Interviewer: The target is the enamine deaminase RidA from Acetobacteraceae, with this sequence: MHAEDIHVRQLTGIDPTGGQAAPSLVEQCRAALEQGAQRLEQAGHTMEDVTRVVFLMRDTDGFPACFPLLREAFGAGRPATTLRLVPGFADPATLIEIELMVGPAE

The starting design is an 88-residue minibinder: SPERASAELAARIKRILAAEVPRSDEARVIIPDPATGAPLVVELRRLAPNVIKVSLYVVGEEGRGVEPIGYPADKDRIADILVPMFRQ

This is the structural model for those sequences.
């Protein structure tokens, strides 16, 4: 069923047109989730259809502050959650990158 | 309390990872969730010489778990975030 599998990648909250102050982790997470919801909607899906979410972070500092945003975004959905600890990002201002997957959950 | 149960779970996971990360490519330990009594799987897999994956899920619910991936040196950091991710 590959036509139904969706993998949205490279969701960051870094606004290429925005101001000079780097967004906080929570601000980046919110913006990345909003972008993810928009891209899923264009593909005919909602965030509740997400079966796996991947977070890429250099460390875990402050990640729990994002949890209310995750609950709001996924609603009744309970995606499997991967956190990849990575050495860094191309843009040093990036604190979190998100990927969303729709498809076979089990 | 919920906080005490989560701290107890994290401490058990730290002990499992301390024992297994230095010597195992794969480990699976089933422990009761102190908060709910549900049987939890703590699963370690070495994905590469310097990459480990640690999963926490309820027995039978592999698709609903959490799985931080990082370096062996991060084992304590992984244990500390694993339980909050699982509870959220």
């Amino acid at each position: 069923m590959h036509a139904e599998d969706i993998h949205v990648r490279q969701l960051t909250g870094i606004d290429p047109t925005g101001g000079q102050a780097a967004p906080s982790l929570v601000e980046q997470c919110r913006a990345a989730l909003e972008q993810g919801a928009q891209r899923l909607e264009q593909a005919g899906h909602t965030m509740e259809d997400v079966t796996r979410v991947v977070f890429l972070m250099r460390d875990t500092d402050g990640f729990p502050a994002c949890f209310p945003l995750l609950r709001e975004a996924f609603g009744a959905g309970r995606p499997a959650t991967t956190l990849r600890l990575v050495p860094g990002f191309a843009d040093p201002a990036t604190l979190i990158e998100i990927e969303l997957m729709v498809g076979p959950a089990e | 309390s919920p906080e005490r149960a989560s701290a107890e779970l994290a401490a058990r996971i730290k002990r499992i990872l301390a024992a297994e990360v230095p010597r195992s490519d794969e480990a699976r330990v089933i422990i009761p969730d102190p908060a709910t009594g549900a049987p939890l799987v703590v699963e370690l897999r070495r994905l590469a010489p310097n990459v480990i994956k640690v999963s926490l899920y309820v027995v039978g619910e592999e698709g609903r778990g959490v799985e931080p991936i990082g370096y062996p040196a991060d084992k304590d950091r992984i244990a500390d975030i694993l339980v909050p991710m699982f509870r959220q």

Designer: All structures and binding effects here are computed with a model rather than measured.

Interviewer: If we change the binder's glycine 70 to isoleucine, does it hold onto the target any differently?

Designer: Yes, it is predicted to lose much of its hold. Gly70, in the binder's fourth strand, only grazes the target's Leu85. With isoleucine there, the binder cannot be placed reliably on the target. The position may need glycine's small size or backbone freedom, though no contacts confirm that. Gly70 stays.

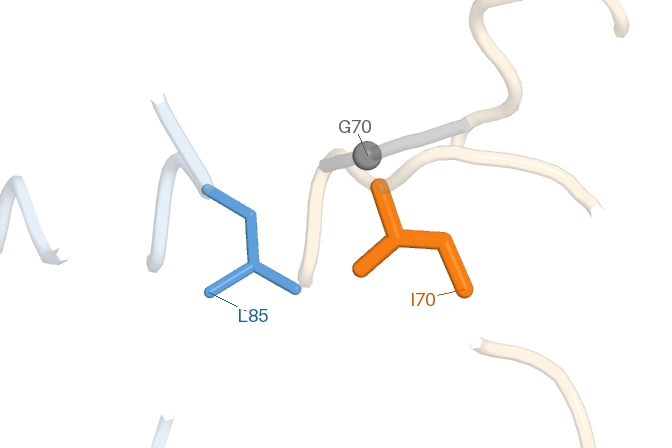
Glycine 70 to isoleucine near the target's Leu85, with the old side chain in gray, the new one in orange and target residues in blue. Throughout, dashed lines are the polar contacts of just the one model drawn; a bond that most other predictions lack is treated as absent in the text.

Interviewer: With aspartate 74 to leucine, is binding tightened or loosened?

Designer: Seemingly neither, in the prediction. Asp74, in a binder loop, rests against the target's Leu85. Leucine makes no lasting contact, and the binder sits on the target differently. A hydrophobic neighbour evidently does not guarantee that a hydrophobic replacement will pack against it. The starting design stands.

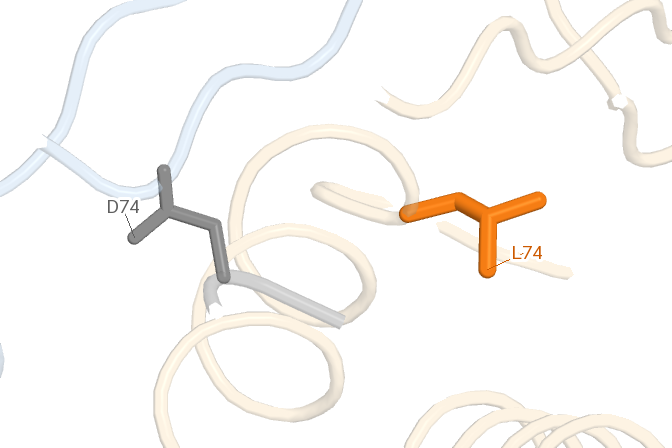
Aspartate 74 to leucine, with the old binder laid onto the new pose and no target residue close enough to draw.

Interviewer: Which direction does affinity move with tyrosine 71 to proline?

Designer: Predicted affinity moves sharply upward. The binder's Tyr71, in the loop after the fourth strand, brushes the target's Pro87, while proline brushes its Leu85. Such faint contacts don't explain the gain, but proline restricts the backbone and may hold the loop in a useful shape. This variant becomes the best design so far.

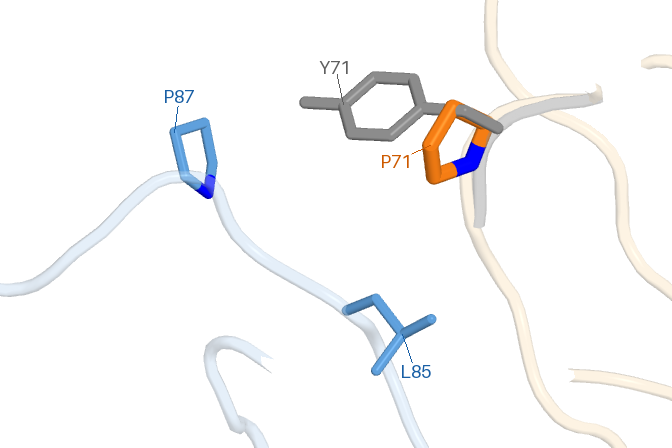
Tyrosine 71 to proline, beside the target's Leu85 and Pro87.

Interviewer: Choose one label for isoleucine 69 to tryptophan: beneficial, detrimental or neutral.

Designer: Detrimental to predicted binding. Ile69, in the binder's fourth strand, lies against the target's Thr82 and Arg84 and forms backbone hydrogen bonds with its Leu83 and Leu85. Tryptophan keeps these contacts, but the binder's Glu67 loses a backbone bond to the target's Leu83. The bulky ring may disturb the pairing of the strands, and the edit is dropped.

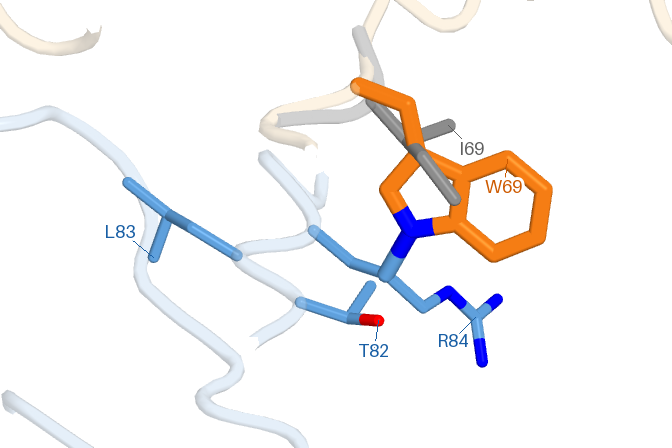
Isoleucine 69 to tryptophan, with the target's Thr82, Leu83 and Arg84.

Interviewer: Is the arginine 77 to lysine variant likely to gain or lose affinity?

Designer: It is expected to gain. Arg77, in the binder's second helix, leans on the target's Thr60, whereas lysine only skims Thr60 and the neighbouring Asp59. Its smaller charged end might sit more comfortably near that aspartate, but the contacts are too light to establish a cause. Lys77 is carried forward with Pro71.

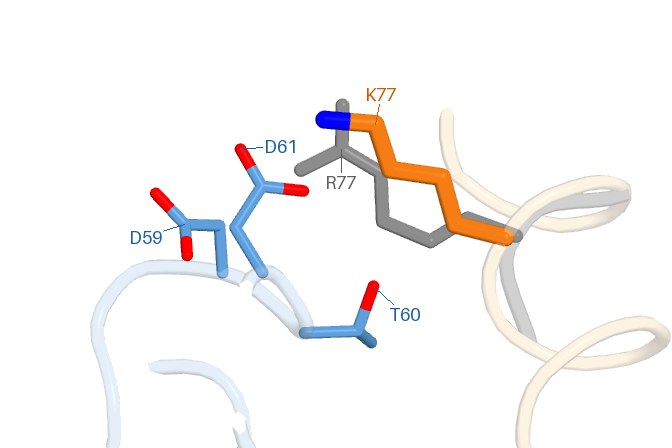
Arginine 77 to lysine, near the target's Asp59, Thr60 and Asp61.

Interviewer: Rank valine 29 to tyrosine against the best design so far. Which binds more strongly?

Designer: Neither, as they look equivalent in the prediction. Position 29, in the binder's first strand, has no consistent contact with the target in either form. Elsewhere, the binder's Gly63 gains a backbone hydrogen bond to the target's Ala80, without apparent benefit. Val29 stays.

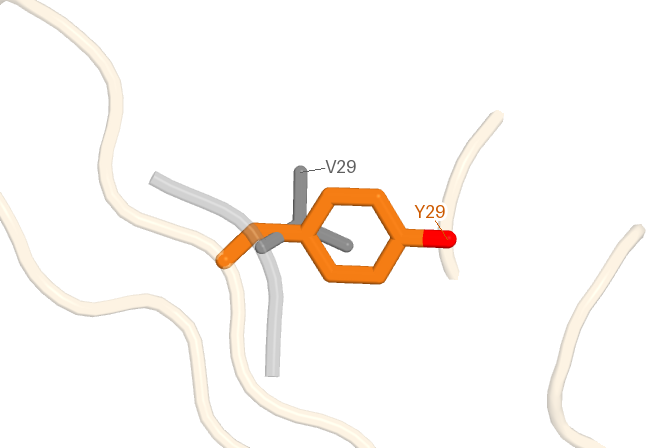
Valine 29 to tyrosine, with no target residue near enough to show.

Interviewer: If we swap glutamate 67 to glutamine, does the binder hold on any differently?

Designer: Yes, its modelled hold weakens. Glu67, in the binder's fourth strand, forms a salt bridge with the target's Arg52, and both packs against and hydrogen bonds to its Thr82. Glutamine keeps only the backbone bonds to the target's Thr81 and Leu83. Since the two side chains are similar in size, the negative charge probably matters. Glu67 is retained.

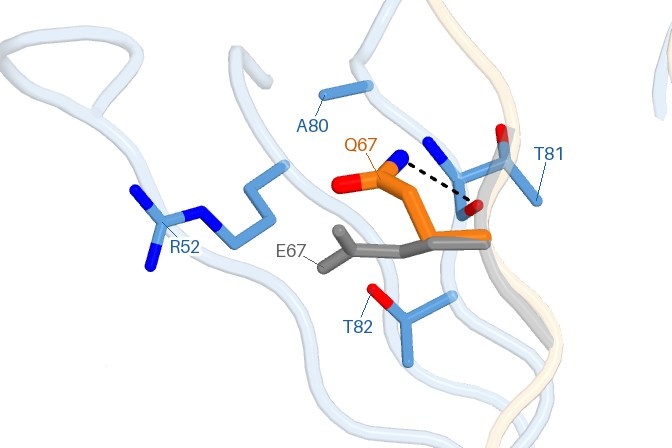
Glutamate 67 to glutamine, with the target's Arg52, Ala80, Thr81 and Thr82.

Interviewer: Does glutamate 67 to glycine tighten or loosen binding?

Designer: It loosens it greatly, by the look of the prediction. Both the salt bridge and this position's hydrogen bonds disappear, leaving faint contact with the target's Thr81 and Thr82. The binder's Met85 also comes away from that Thr81. Glycine's flexibility may unsettle strand pairing that glutamine still supports. The edit is set aside.

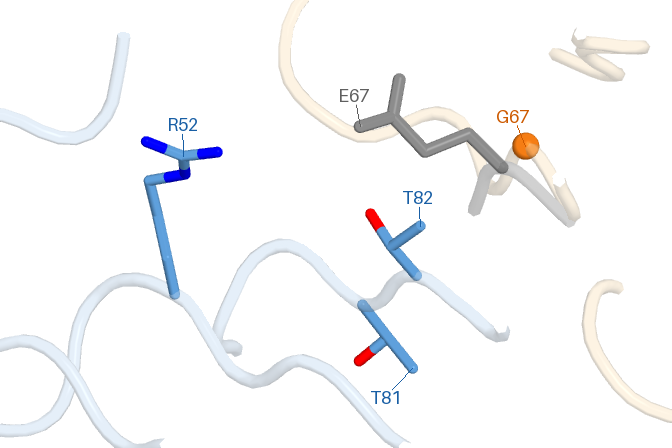
Glutamate 67 to glycine, with the target's Arg52, Thr81 and Thr82.

Interviewer: Which way does affinity go with isoleucine 69 to threonine?

Designer: Steeply downward, as computed. Threonine keeps the position's backbone bonds but no longer packs against the target's Thr82 or Arg84. The binder's Gly65 and Glu67 lose backbone bonds to the target's Thr81 and Leu83, respectively, and the binder's Met85 loses its packing against Thr81. Threonine branches like isoleucine but is smaller and polar, so branching alone seems insufficient. Ile69 stays.

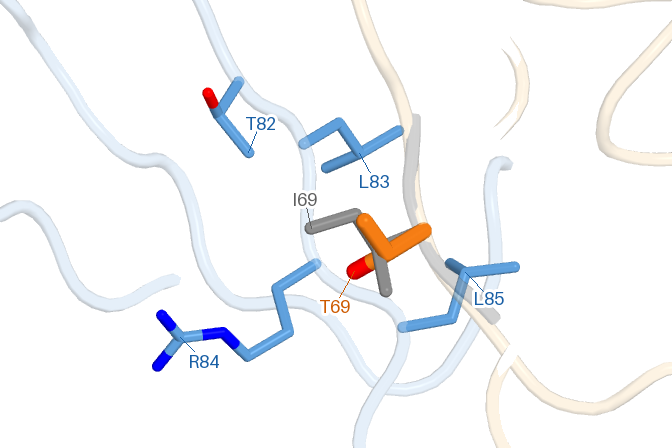
Isoleucine 69 to threonine, alongside the target's Thr82, Leu83, Arg84 and Leu85.

Interviewer: Would you call glutamine 88 to valine beneficial, detrimental or neutral?

Designer: Strongly detrimental to predicted binding. Gln88, the binder's last residue, lies against Phe67 on a target helix. Valine finds no stable contact, the binder shifts, and its Ile81 loses its packing against the target's Leu83. Valine may be too short to reach the aromatic ring, and it is not kept.

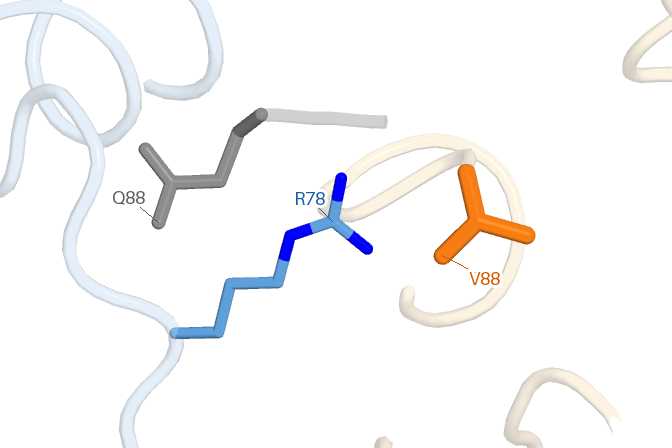
Glutamine 88 to valine, with the old binder laid onto the new pose and the target's Arg78 drawn.

Interviewer: Assess isoleucine 69 to asparagine. Is it likely to gain or lose affinity?

Designer: It is predicted to lose a great deal. Asparagine preserves the position's backbone bonds and contact with the target's Arg84, but not the packing against its Thr82. The bond from the binder's Glu67 to the target's Leu83 goes too. As with threonine, a small polar side chain seems a poor substitute, so isoleucine remains.

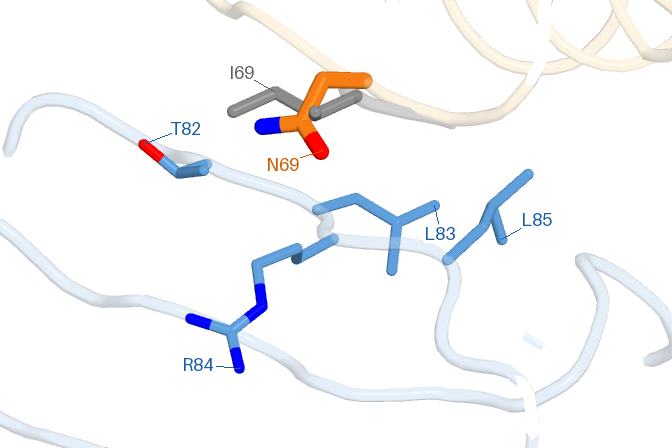
Isoleucine 69 to asparagine, with the target's Thr82, Leu83, Arg84 and Leu85.

Interviewer: Which binds more strongly, the aspartate 74 to asparagine variant or the best design so far?

Designer: Their computed binding looks equivalent. Asparagine rests against the target's Leu85 as aspartate does. The binder's Gly63 gains a backbone bond to the target's Ala80, while the binder's Ile81 stops packing against the target's Leu83. Together with the leucine variant, this suggests that the charge at 74 is dispensable. With no gain, Asp74 stays.

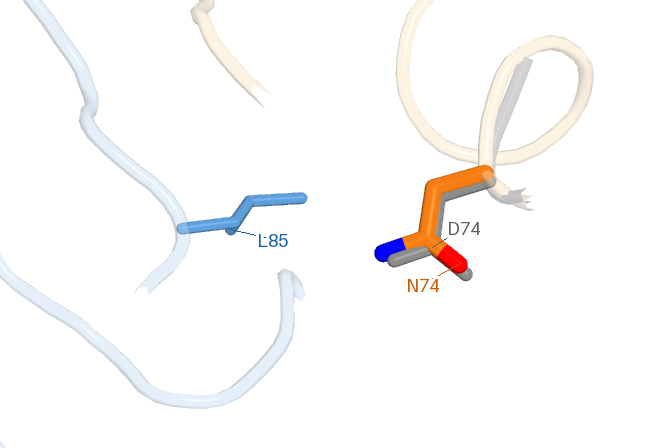
Aspartate 74 to asparagine, beside the target's Leu85.

Interviewer: If we change glutamine 88 to methionine, is the hold on the target any different?

Designer: Not really, it is predicted to be about the same. Methionine keeps the contact with the target's Phe67, reaches its Leu70 and makes a backbone hydrogen bond to its Arg71. Long, flexible side chains, polar or not, seem to serve better here than valine. The added contacts bring no clear advantage, and Gln88 remains.

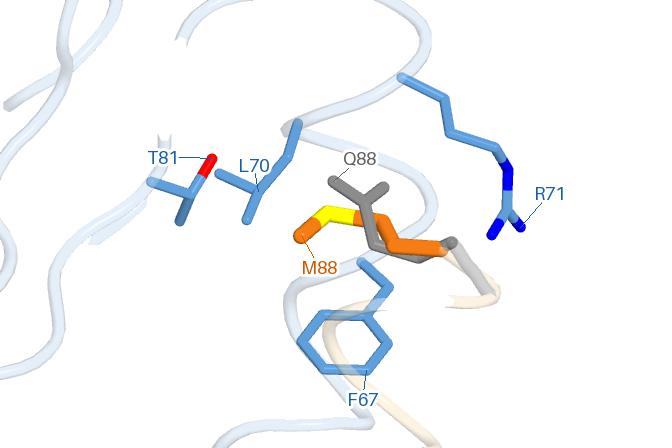
Glutamine 88 to methionine, among the target's Phe67, Leu70, Arg71 and Thr81.

Interviewer: With isoleucine 69 to leucine, is binding tighter or looser?

Designer: Looser, according to the prediction. Leucine keeps the backbone bonds and the packing against the target's Arg84, but loses that against its Thr82. It has isoleucine's size with a different branch point, so shape appears to count. Leucine and tryptophan both cost less than threonine or asparagine, suggesting that nonpolar bulk helps too. Ile69 is kept.

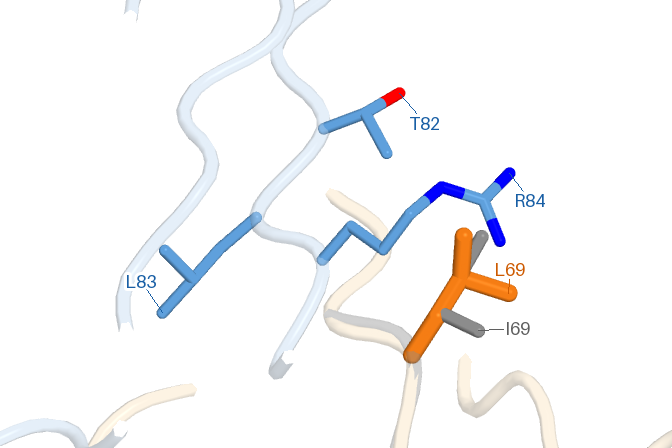
Isoleucine 69 to leucine, with the target's Thr82, Leu83 and Arg84.

Interviewer: Where does affinity move with arginine 23 to phenylalanine?

Designer: Far downward, in the prediction. Arg23 sits in a binder loop with no persistent target contact, yet the variant has no dependable placement on the target. The contacts don't explain this, although an effect on the binder's own fold is possible. Arg23 stays.

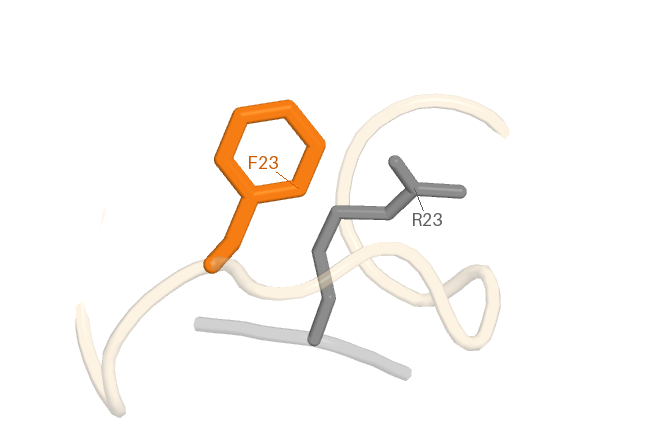
Arginine 23 to phenylalanine, with the variant laid onto the earlier design's pose and no target residue close enough to draw.

Interviewer: Which label fits methionine 85 to alanine: beneficial, detrimental or neutral?

Designer: Detrimental, with a large predicted loss of binding. Met85, in the binder's second helix, nestles against the target's Phe63, Thr81 and Leu83. With alanine, no trustworthy bound arrangement emerges. A lone methyl group probably leaves this largely hydrophobic patch unfilled. Met85 is retained.

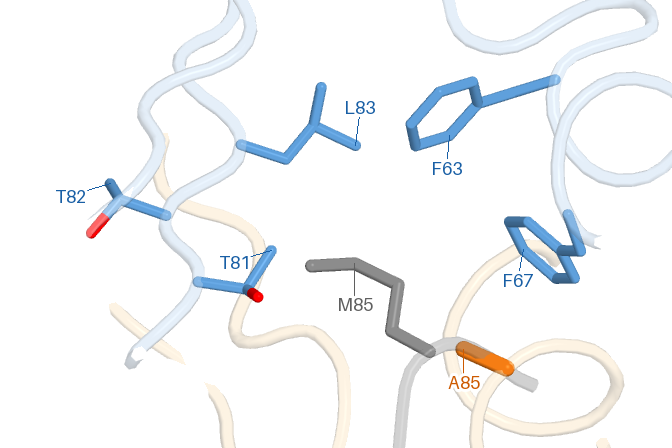
Methionine 85 to alanine, with the target's Phe63, Phe67, Thr81, Thr82 and Leu83.

Interviewer: Would you expect proline 68 to valine to gain or lose affinity?

Designer: It is predicted to gain. Pro68, in the binder's fourth strand, makes only glancing contact with the target's Leu83. Valine packs against the target's Leu83 and Leu85, and the binder's Met85 now also reaches the target's Phe67. Valine suits strands better than proline does, so both backbone shape and hydrophobic packing may contribute. The edit is kept.

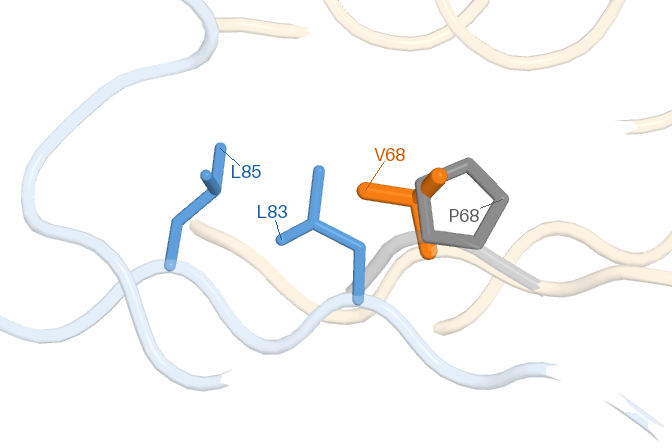
Proline 68 to valine, beside the target's Leu83 and Leu85.

Interviewer: Which design is best overall?

Designer: The one combining tyrosine 71 to proline, arginine 77 to lysine and proline 68 to valine. It is predicted to bind far better than the start, with a confidently modelled interface. Its sequence is: SPERASAELAARIKRILAAEVPRSDEARVIIPDPATGAPLVVELRRLAPNVIKVSLYVVGEEGRGVEVIGPPADKDKIADILVPMFRQ

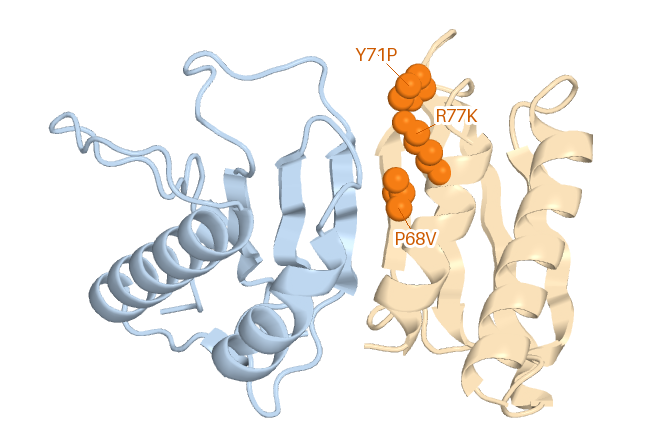
The whole final complex, with the target in pale blue, the binder in pale orange and the side chains that differ from the start as orange spheres.

Interviewer: What does this target want from a binder?

Designer: The predictions favor a binder that pairs backbone to backbone with the target strand from Ala80 to Leu85, here through the binder's Gly63, Gly65, Glu67 and Ile69. Along that stretch, they favor a negatively charged glutamate at 67 for the target's Arg52, a hydrophobic valine at 68 for its Leu83 and Leu85, and isoleucine's nonpolar, branched shape at 69 for its Thr82 and Arg84.

They also favor covering the neighbouring patch around the target's Phe63 and Phe67 with the binder's nonpolar Ile81, Pro84 and Met85, plus a long side chain such as glutamine or methionine at 88. At the margins of the interface, the binder does better with proline at 71 and lysine at 77, while 29 and 74 tolerate the replacements tried.

The predictions argue against removing the binder's charge at 67, putting small polar residues at 69, or shortening the side chains at 85 and 88. They also advise care with its Gly70 and Arg23, where a bulky hydrophobic replacement is very costly even though the original residue has little or no contact with the target.